# Single changes to a minibinder against a nuclear transport factor 2 family protein

The starting design is a 68-residue minibinder that lays two helices across the strands and adjoining loops of its target, a nuclear transport factor 2 family protein from Actinomycetota. All structures and binding effects described here, however plausible, are computed predictions rather than measurements.

Target sequence: MTQTTTPIVRPDPAGRRSAGRELLETLAARDFDRVLDCLETDATMRALLPSGPAEFHGAIQIVENLRTWFGCAHEFEVLNGTFDEVGGRPHVTWRFRLHPTPWGDDAWHVIEQQAYLHDGERIASIDLLCSGFQPDGLS

Starting design: MPETLDEALDELFESLQQRADDLIERIRARRGGADAERFVRRDGRRLYRLERRAWRRSRRIVRRFRRR

Folding the sequences together gives this model.
Amino acid sequence: MTQTTTPIVRPDPAGRRSAGRELLETLAARDFDRVLDCLETDATMRALLPSGPAEFHGAIQIVENLRTWFGCAHEFEVLNGTFDEVGGRPHVTWRFRLHPTPWGDDAWHVIEQQAYLHDGERIASIDLLCSGFQPDGLS
Amino acid sequence: MPETLDEALDELFESLQQRADDLIERIRARRGGADAERFVRRDGRRLYRLERRAWRRSRRIVRRFRRR
Repeated sequence: MTQTTTPIVRPDPAGRRSAGRELLETLAARDFDRVLDCLETDATMRALLPSGPAEFHGAIQIVENLRTWFGCAHEFEVLNGTFDEVGGRPHVTWRFRLHPTPWGDDAWHVIEQQAYLHDGERIASIDLLCSGFQPDGLS
Repeated sequence: MPETLDEALDELFESLQQRADDLIERIRARRGGADAERFVRRDGRRLYRLERRAWRRSRRIVRRFRRR
């Protein structure tokens, strides 16, 4: 239940931070152990989610939430992913199509998120913005 | 008017945090004395709408600061 159906298309201008690119690649593969390796142990994330703003403290908590959102889907498609820089910060986006949702809705849904990063060798912080899971009318 | 991406993101997060906190407090207060189920459903949709607005605003933020 971990197959992707499209390649990740991303801009790769010289000088992009490699931790953000690794985050995109490993998350799209749902390789959560390697996602964990992209993050500082004490990394933080603040997120704007459909359930409201949230904060996550530590790499383990961040990855467990990503696993909850994407890890249990029976079918999982990577529709798009990008890695670039916006306003001086590494900027990563991903768009996935999957079912069921974390709450068990069997219809296909699409979700897109944007991550603005601060990083050195690993990611120290994430500002995450989320579209919410949107029913895919063609599923 | 924010000059940097970091300022724009901080303003977005702070604004929506305050609105979400206000909504959550109203939900909590009403659960003690009102039709809590009906109120929670209505306020849940308002929180969802706030998040959707933030998502759309984030797309405009990207366009503003991309090439800077």

Along the binder's first helix, L5 and L9 rest against target Y116, L12 and F13 meet target L48, and D6 and D10 form salt bridges with target R89 and R46, respectively. On the second helix, Y48 and E51 lie against the target loop containing P50, while W55 covers target E112 to Q114 and L129 to S131. Near the binder's C terminus, F65 and R66 reach target G87 and D84.

## Trial 1: F13Q

The first change puts glutamine in place of binder F13, whose ring lies against target R46, A47, L48, D127 and L129. Predicted affinity after F13Q stands below that of the starting design. Glutamine retains only target R46 and L48, suggesting that a narrow polar side chain covers this patch less well than a ring.

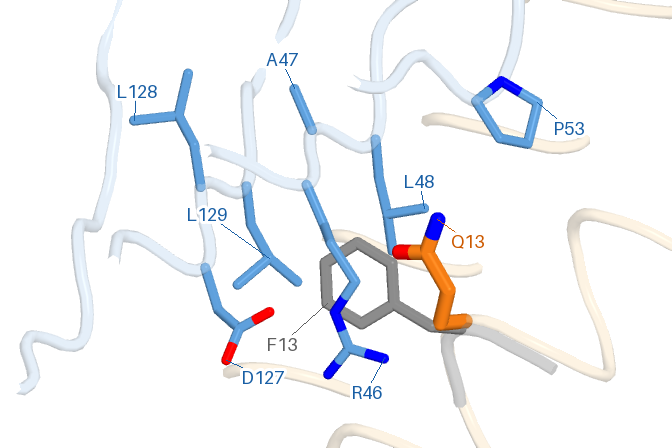
F13Q near target R46, A47, L48, D127 and L129, with the old side chain in gray, the new one in orange and the target residues in blue. Here and below, any dashes link polar atoms that lie close in one sampled model; the text follows the consensus of the predictions, so the two can differ.

## Trial 2: L12I

Binder L12, which rests on target L48, becomes its isomer isoleucine. Introduced into the starting design, L12I produces a loss in predicted binding. The new side chain only grazes target L48. Since size and hydrophobicity hardly differ, the likely cause is shape: isoleucine branches nearer the backbone and carries less bulk at its tip.

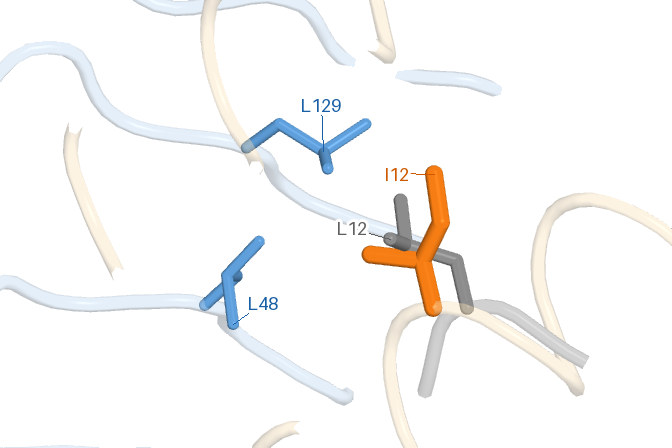
L12I beside target L48 and L129.

## Trial 3: L47N

Asparagine replaces binder L47, a second-helix residue in light contact with target P50, S51 and G52. With L47N, modelled binding to the target gets worse. Asparagine makes a hydrogen bond to the backbone of target P50, but binder Y48 loses its packing against that proline. The polar bond may be too little compensation for the nonpolar contact given up.

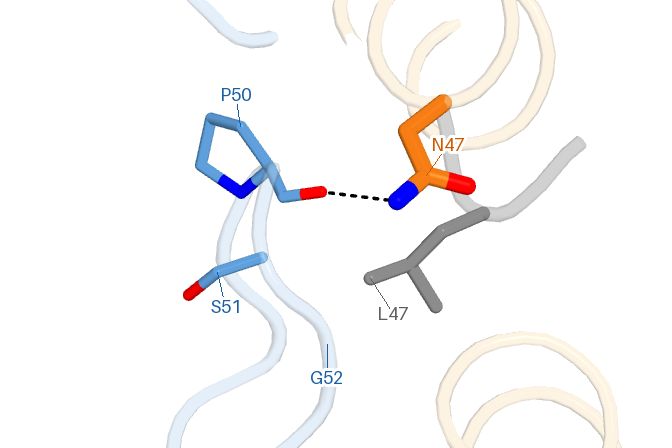
L47N alongside target P50, S51 and G52.

## Trial 4: L9K

Binder L9 sits against the ring of target Y116 and is changed to lysine. When L9K is introduced into the starting design, predicted binding is greatly weakened. The variant cannot be placed on the target reliably, so its contacts are unknown. One plausible explanation is the cost of stripping water from a charged group at a site suited to leucine.

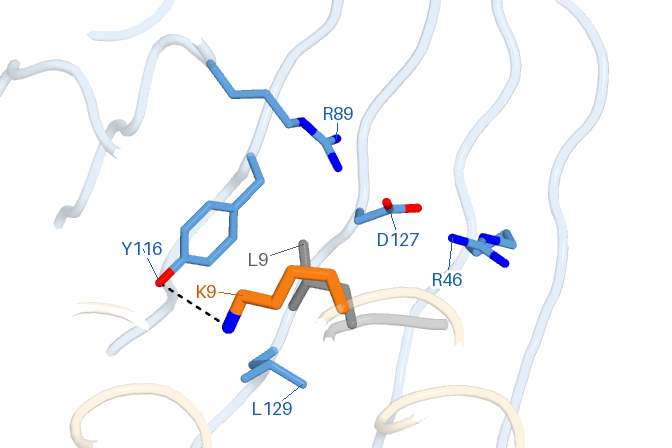
L9K with target R46, R89, Y116, D127 and L129.

## Trial 5: E51R

This change reverses the charge of binder E51, which lies against target L49 and P50. E51R is expected to lower affinity for the target. Arginine runs along target P50, S51 and G52 and hydrogen bonds to the proline's backbone, but leaves target L49. Binder R59 also loses its salt bridge to target E112. The longer side chain may not fit where glutamate does.

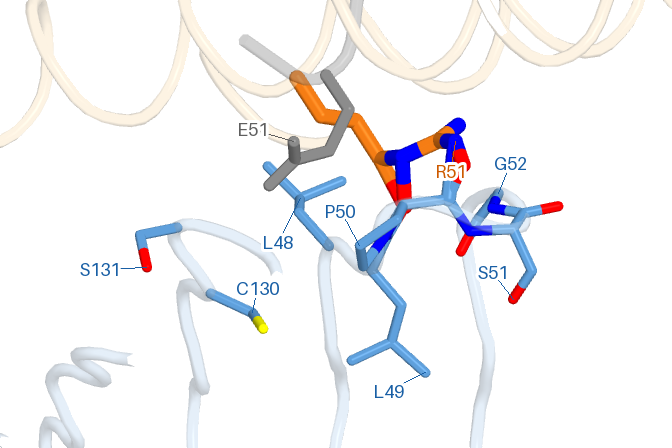
E51R among target L48 to G52, C130 and S131.

## Trial 6: E51N

The same binder glutamate, beside target L49 and P50, now becomes the shorter, neutral asparagine. E51N appears beneficial to predicted binding. Asparagine keeps both contacts and adds a hydrogen bond to the backbone of target C130. A compact amide probably suits this spot because it can pair with the main chain without bringing a charge into the interface. E51N is carried forward in the best design so far.

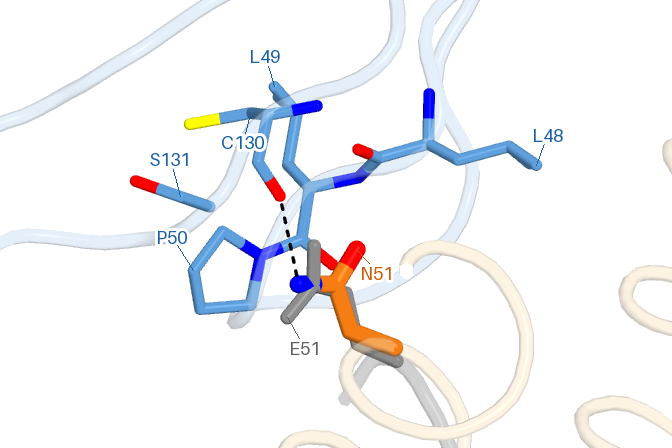
E51N with target L48, L49, P50, C130 and S131.

## Trial 7: F13N

In the design carrying E51N, binder F13 touches target R46, A47, L48 and D127, and this trial makes it asparagine. Computed affinity after F13N stands about level with that of the best design so far. Asparagine keeps only target R46 and L48, while binder L9 gains contact with target D127, which may offset the loss. The ring thus seems replaceable in this setting, but without benefit, and F13 stays.

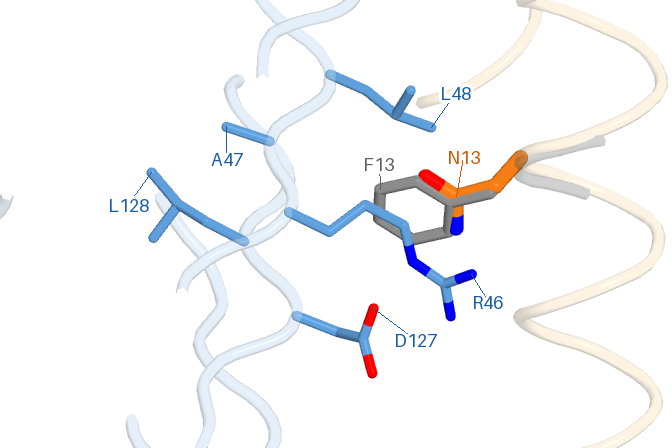
F13N near target R46, A47, L48, D127 and L128.

## Trial 8: D6E

Binder D6, the salt-bridge partner of target R89, is lengthened by a methylene group to glutamate. Introduced into the best design so far, D6E produces essentially no net change in predicted binding. The salt bridge survives, although the carboxylate now approaches the like charge of target D127. Either acid seems able to serve the arginine, and D6 is retained.

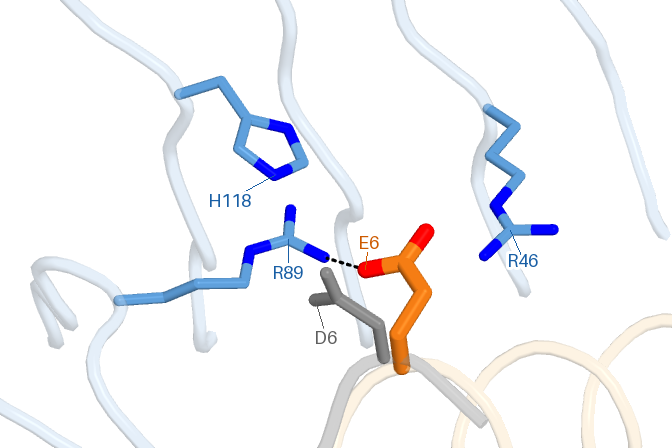
D6E with target R46, R89 and H118.

## Trial 9: L9E

Glutamate takes the place of binder L9, the leucine resting on target Y116. In the case of L9E, predicted binding gets much worse. As with lysine, no dependable bound arrangement emerges. That both charges fare so poorly suggests that the position needs a nonpolar side chain, even with charged target residues nearby.

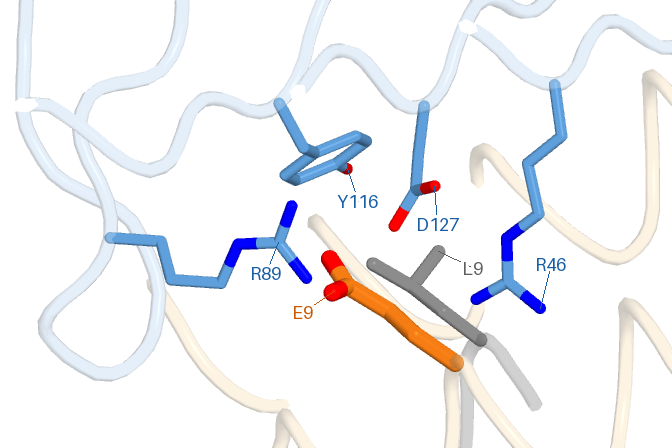
L9E, with the variant laid onto the earlier design's pose, near target R46, R89, Y116 and D127.

## Trial 10: F65M

Binder F65, whose backbone hydrogen bonds to the backbone of target G87, becomes methionine. When F65M enters the best design so far, modelled binding is weakened. That bond disappears and methionine merely brushes target V86, although binder L9 gains contact with target D127. Methionine has the same backbone groups, so the ring may act indirectly, by holding the end of the helix in position.

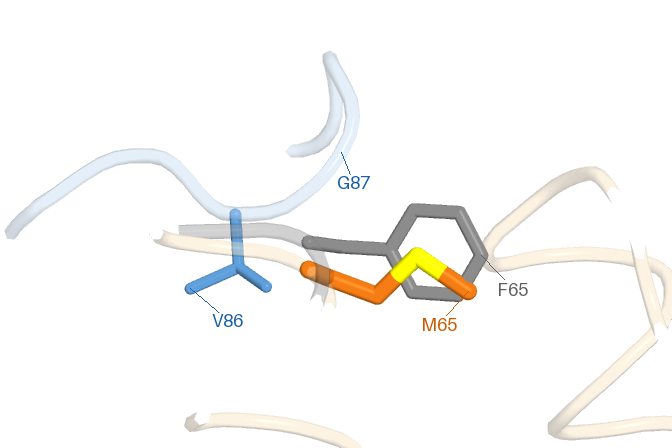
F65M beside target V86 and G87.

## Trial 11: L47V

Binder L47, now just within reach of target P50 and S51, is shortened to valine. L47V is expected to reduce affinity for the target. Valine settles against target S51, and binder L12 gains packing with target L129, so the contacts do not explain the loss. Valine's weaker preference for helices could contribute.

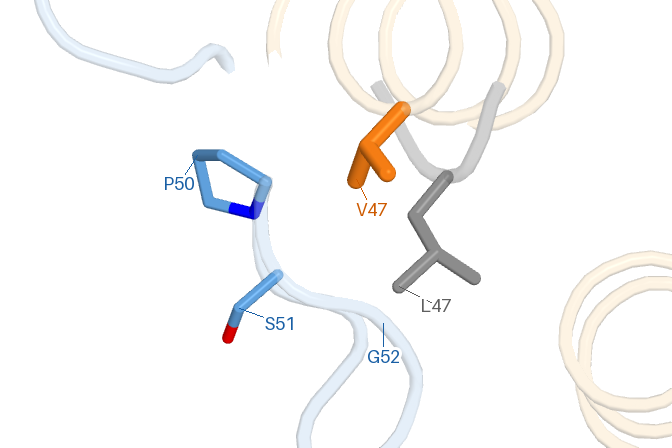
L47V next to target P50, S51 and G52.

## Trial 12: L47H

Histidine is tried in place of binder L47, at the same margin beside target P50 and S51. L47H appears strongly detrimental to predicted binding. Histidine lies against target S51, while binder L9 and L12 gain contacts with target D127 and L129, respectively. Nothing in these contacts accounts for so large a drop, though the ring's polarity may be unfavorable here.

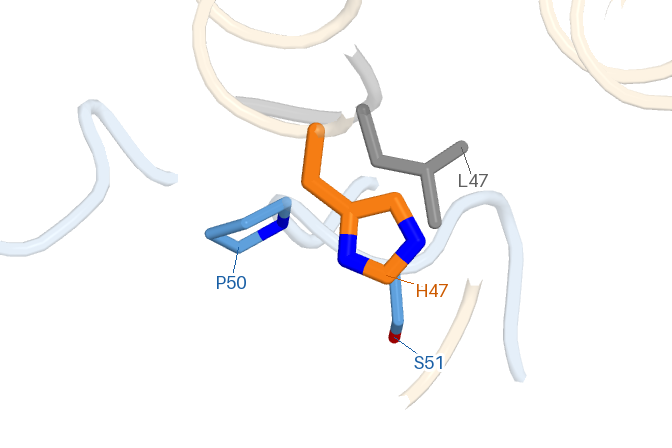
L47H, with the old binder laid onto the new pose, beside target P50 and S51.

## Trial 13: L47F

Phenylalanine now replaces binder L47, with its glancing contacts to target P50 and S51. Predicted affinity after L47F is roughly level with that of the best design so far, and leucine stays. The ring only skims target P50. Taken together, the variants suggest that a large nonpolar side chain matters more at this position than closer contact with the loop.

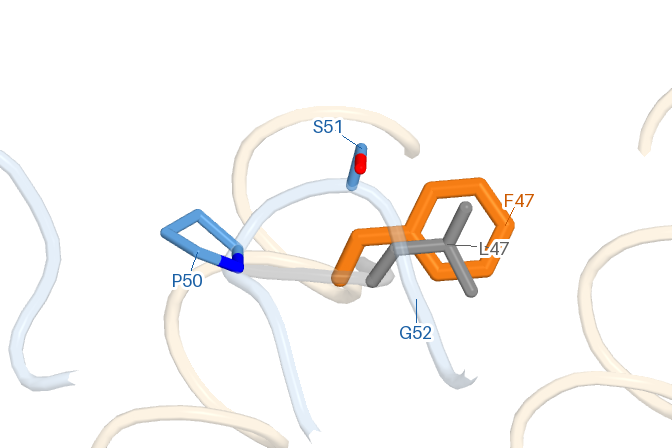
L47F alongside target P50, S51 and G52.

## Trial 14: V62Q

Binder V62, on the second helix, makes only marginal contact with target V86, H91, Q114 and Y116, and is changed to glutamine. Introduced into the best design so far, V62Q produces a gain in predicted binding. Glutamine packs against target H91. Its greater reach and amide tip probably suit this partly polar strand surface, and it also favors a helix more than valine does. V62Q is carried forward alongside E51N.

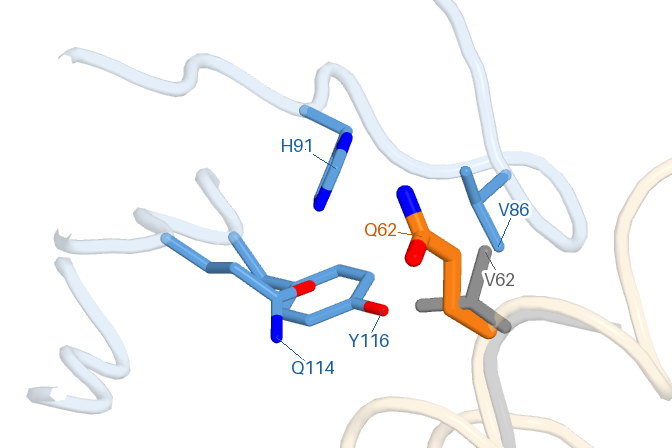
V62Q with target V86, H91, Q114 and Y116.

## Trial 15: L9V

Binder L9, still against target Y116, becomes the smaller valine. When it comes to L9V, computed binding gets worse. Valine touches target Y116 and D127, and contacts shift elsewhere. Binder D6 and N51 gain hydrogen bonds to target H118 and the target L48 backbone, respectively, and binder F13 reaches target L128.

In exchange, binder L12 leaves target L48, binder S58 leaves target L129, and binder R52 loses its bond to the backbone of target S131. Leucine's length may set a spacing that suits both helices, in which case hydrophobicity alone is not enough.

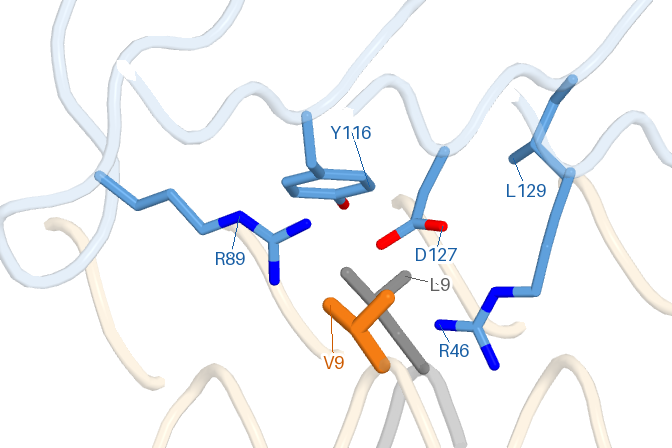
L9V among target R46, R89, Y116, D127 and L129.

## Trial 16: L5A

Binder L5, nestled among target V86, G87, R89 and Y116, is trimmed to alanine. When L5A is introduced into the best design so far, predicted binding is weakened. Alanine reaches only target V86 and G87. Binder L12, F13 and R52 lose their respective contacts with target L48, A47 and S131, and binder D10 approaches the like-charged target D127.

Binder D6 gains a hydrogen bond to target H118 and binder L9 meets target R89, apparently without making up the difference. Leucine's bulk probably helps to seat the first helix.

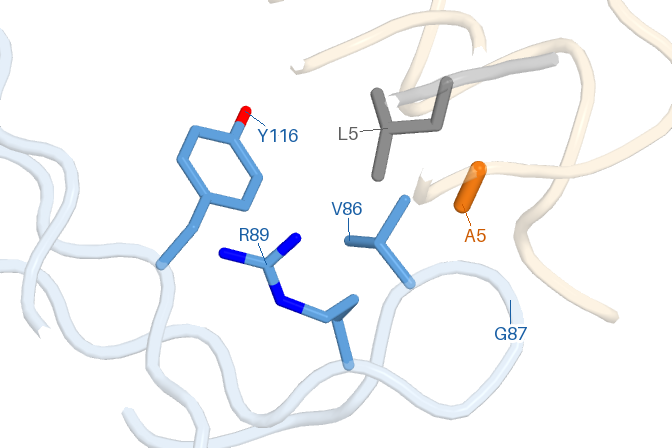
L5A with target V86, G87, R89 and Y116.

## Trial 17: F13I

Isoleucine replaces binder F13, which in the current design covers target R46, A47, L48, D127 and L129. F13I is expected to lower affinity for the target. Isoleucine retains only target R46 and L48, although binder Y48 gains a backbone hydrogen bond with target P50. The ring's breadth seems useful, but the level result for asparagine, in an earlier design, suggests that its loss can sometimes be absorbed.

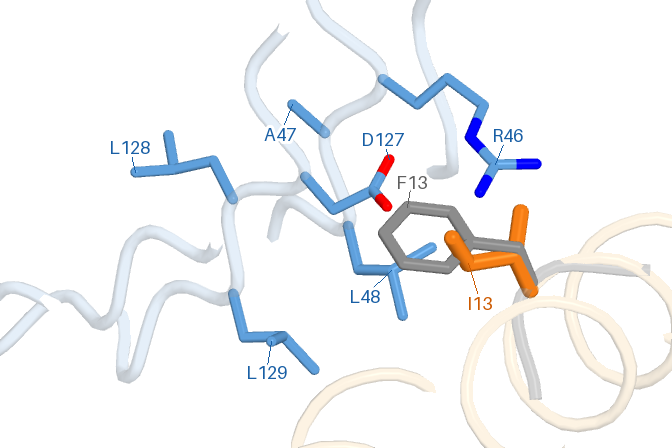
F13I near target R46 to L48 and D127 to L129.

## Trial 18: R57E

Binder R57 has no persistent contact with the target, and this change reverses its charge. R57E appears detrimental to modelled binding. Glutamate likewise finds no lasting partner, but binder Q62 leaves target H91 to lie against target V86 and hydrogen bond to target Y116. The effect is presumably indirect, acting through that rearrangement or the binder's charge balance.

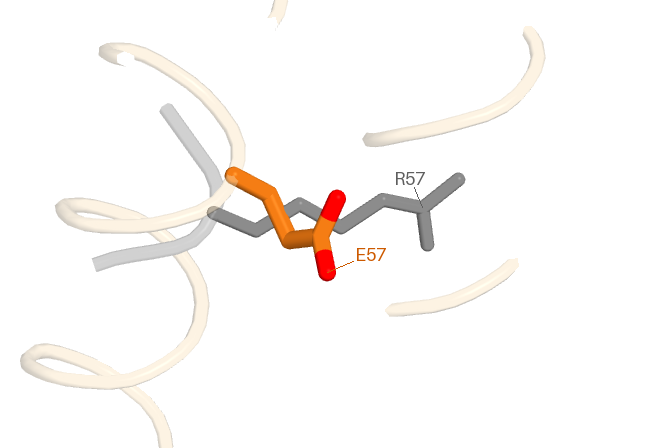
R57E, with no target residue close enough to be drawn.

## E51N/V62Q and the preferences of the target

The best design overall is E51N/V62Q. Its predicted binding is far better than that of the starting design, and its interface is modelled with confidence.

Final design: MPETLDEALDELFESLQQRADDLIERIRARRGGADAERFVRRDGRRLYRLNRRAWRRSRRIQRRFRRR

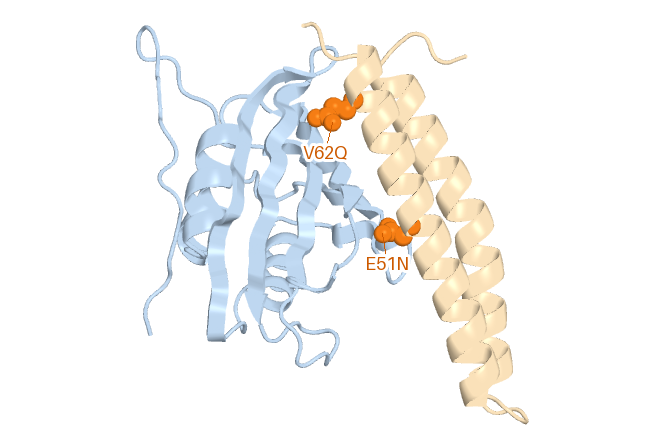
The whole final complex, with the target in pale blue, the binder in pale orange and the side chains changed by E51N/V62Q as orange spheres.

On the binder's first helix, the predictions favor a well-fitted nonpolar face: leucines at 5 and 9 against target Y116, leucine at 12 against target L48, and phenylalanine at 13, where only asparagine holds level. Acidic residues at binder positions 6 and 10 pair with target R89 and R46, and position 6 accepts either acid.

On the second helix, they favor neutral amides of suitable length: asparagine at 51 for the backbone of target C130, and glutamine at 62 for target H91. Binder position 47 does best with leucine or phenylalanine, and position 65 prefers phenylalanine to methionine. Binder W55 spans the target's strands, supported by hydrogen bonds from binder R52 and S58 and a salt bridge from binder R66, although no trial tests these residues.

The predictions argue most strongly against a charge at binder position 9 and histidine at 47. They also disfavor the beta-branched replacements tried at 9, 12, 13 and 47, alanine at 5, glutamine at 13, asparagine at 47, arginine at 51 and glutamate at 57. Several of these changes add a contact while costing another, so the favored side chain is one that engages the target and leaves the neighboring packing in place.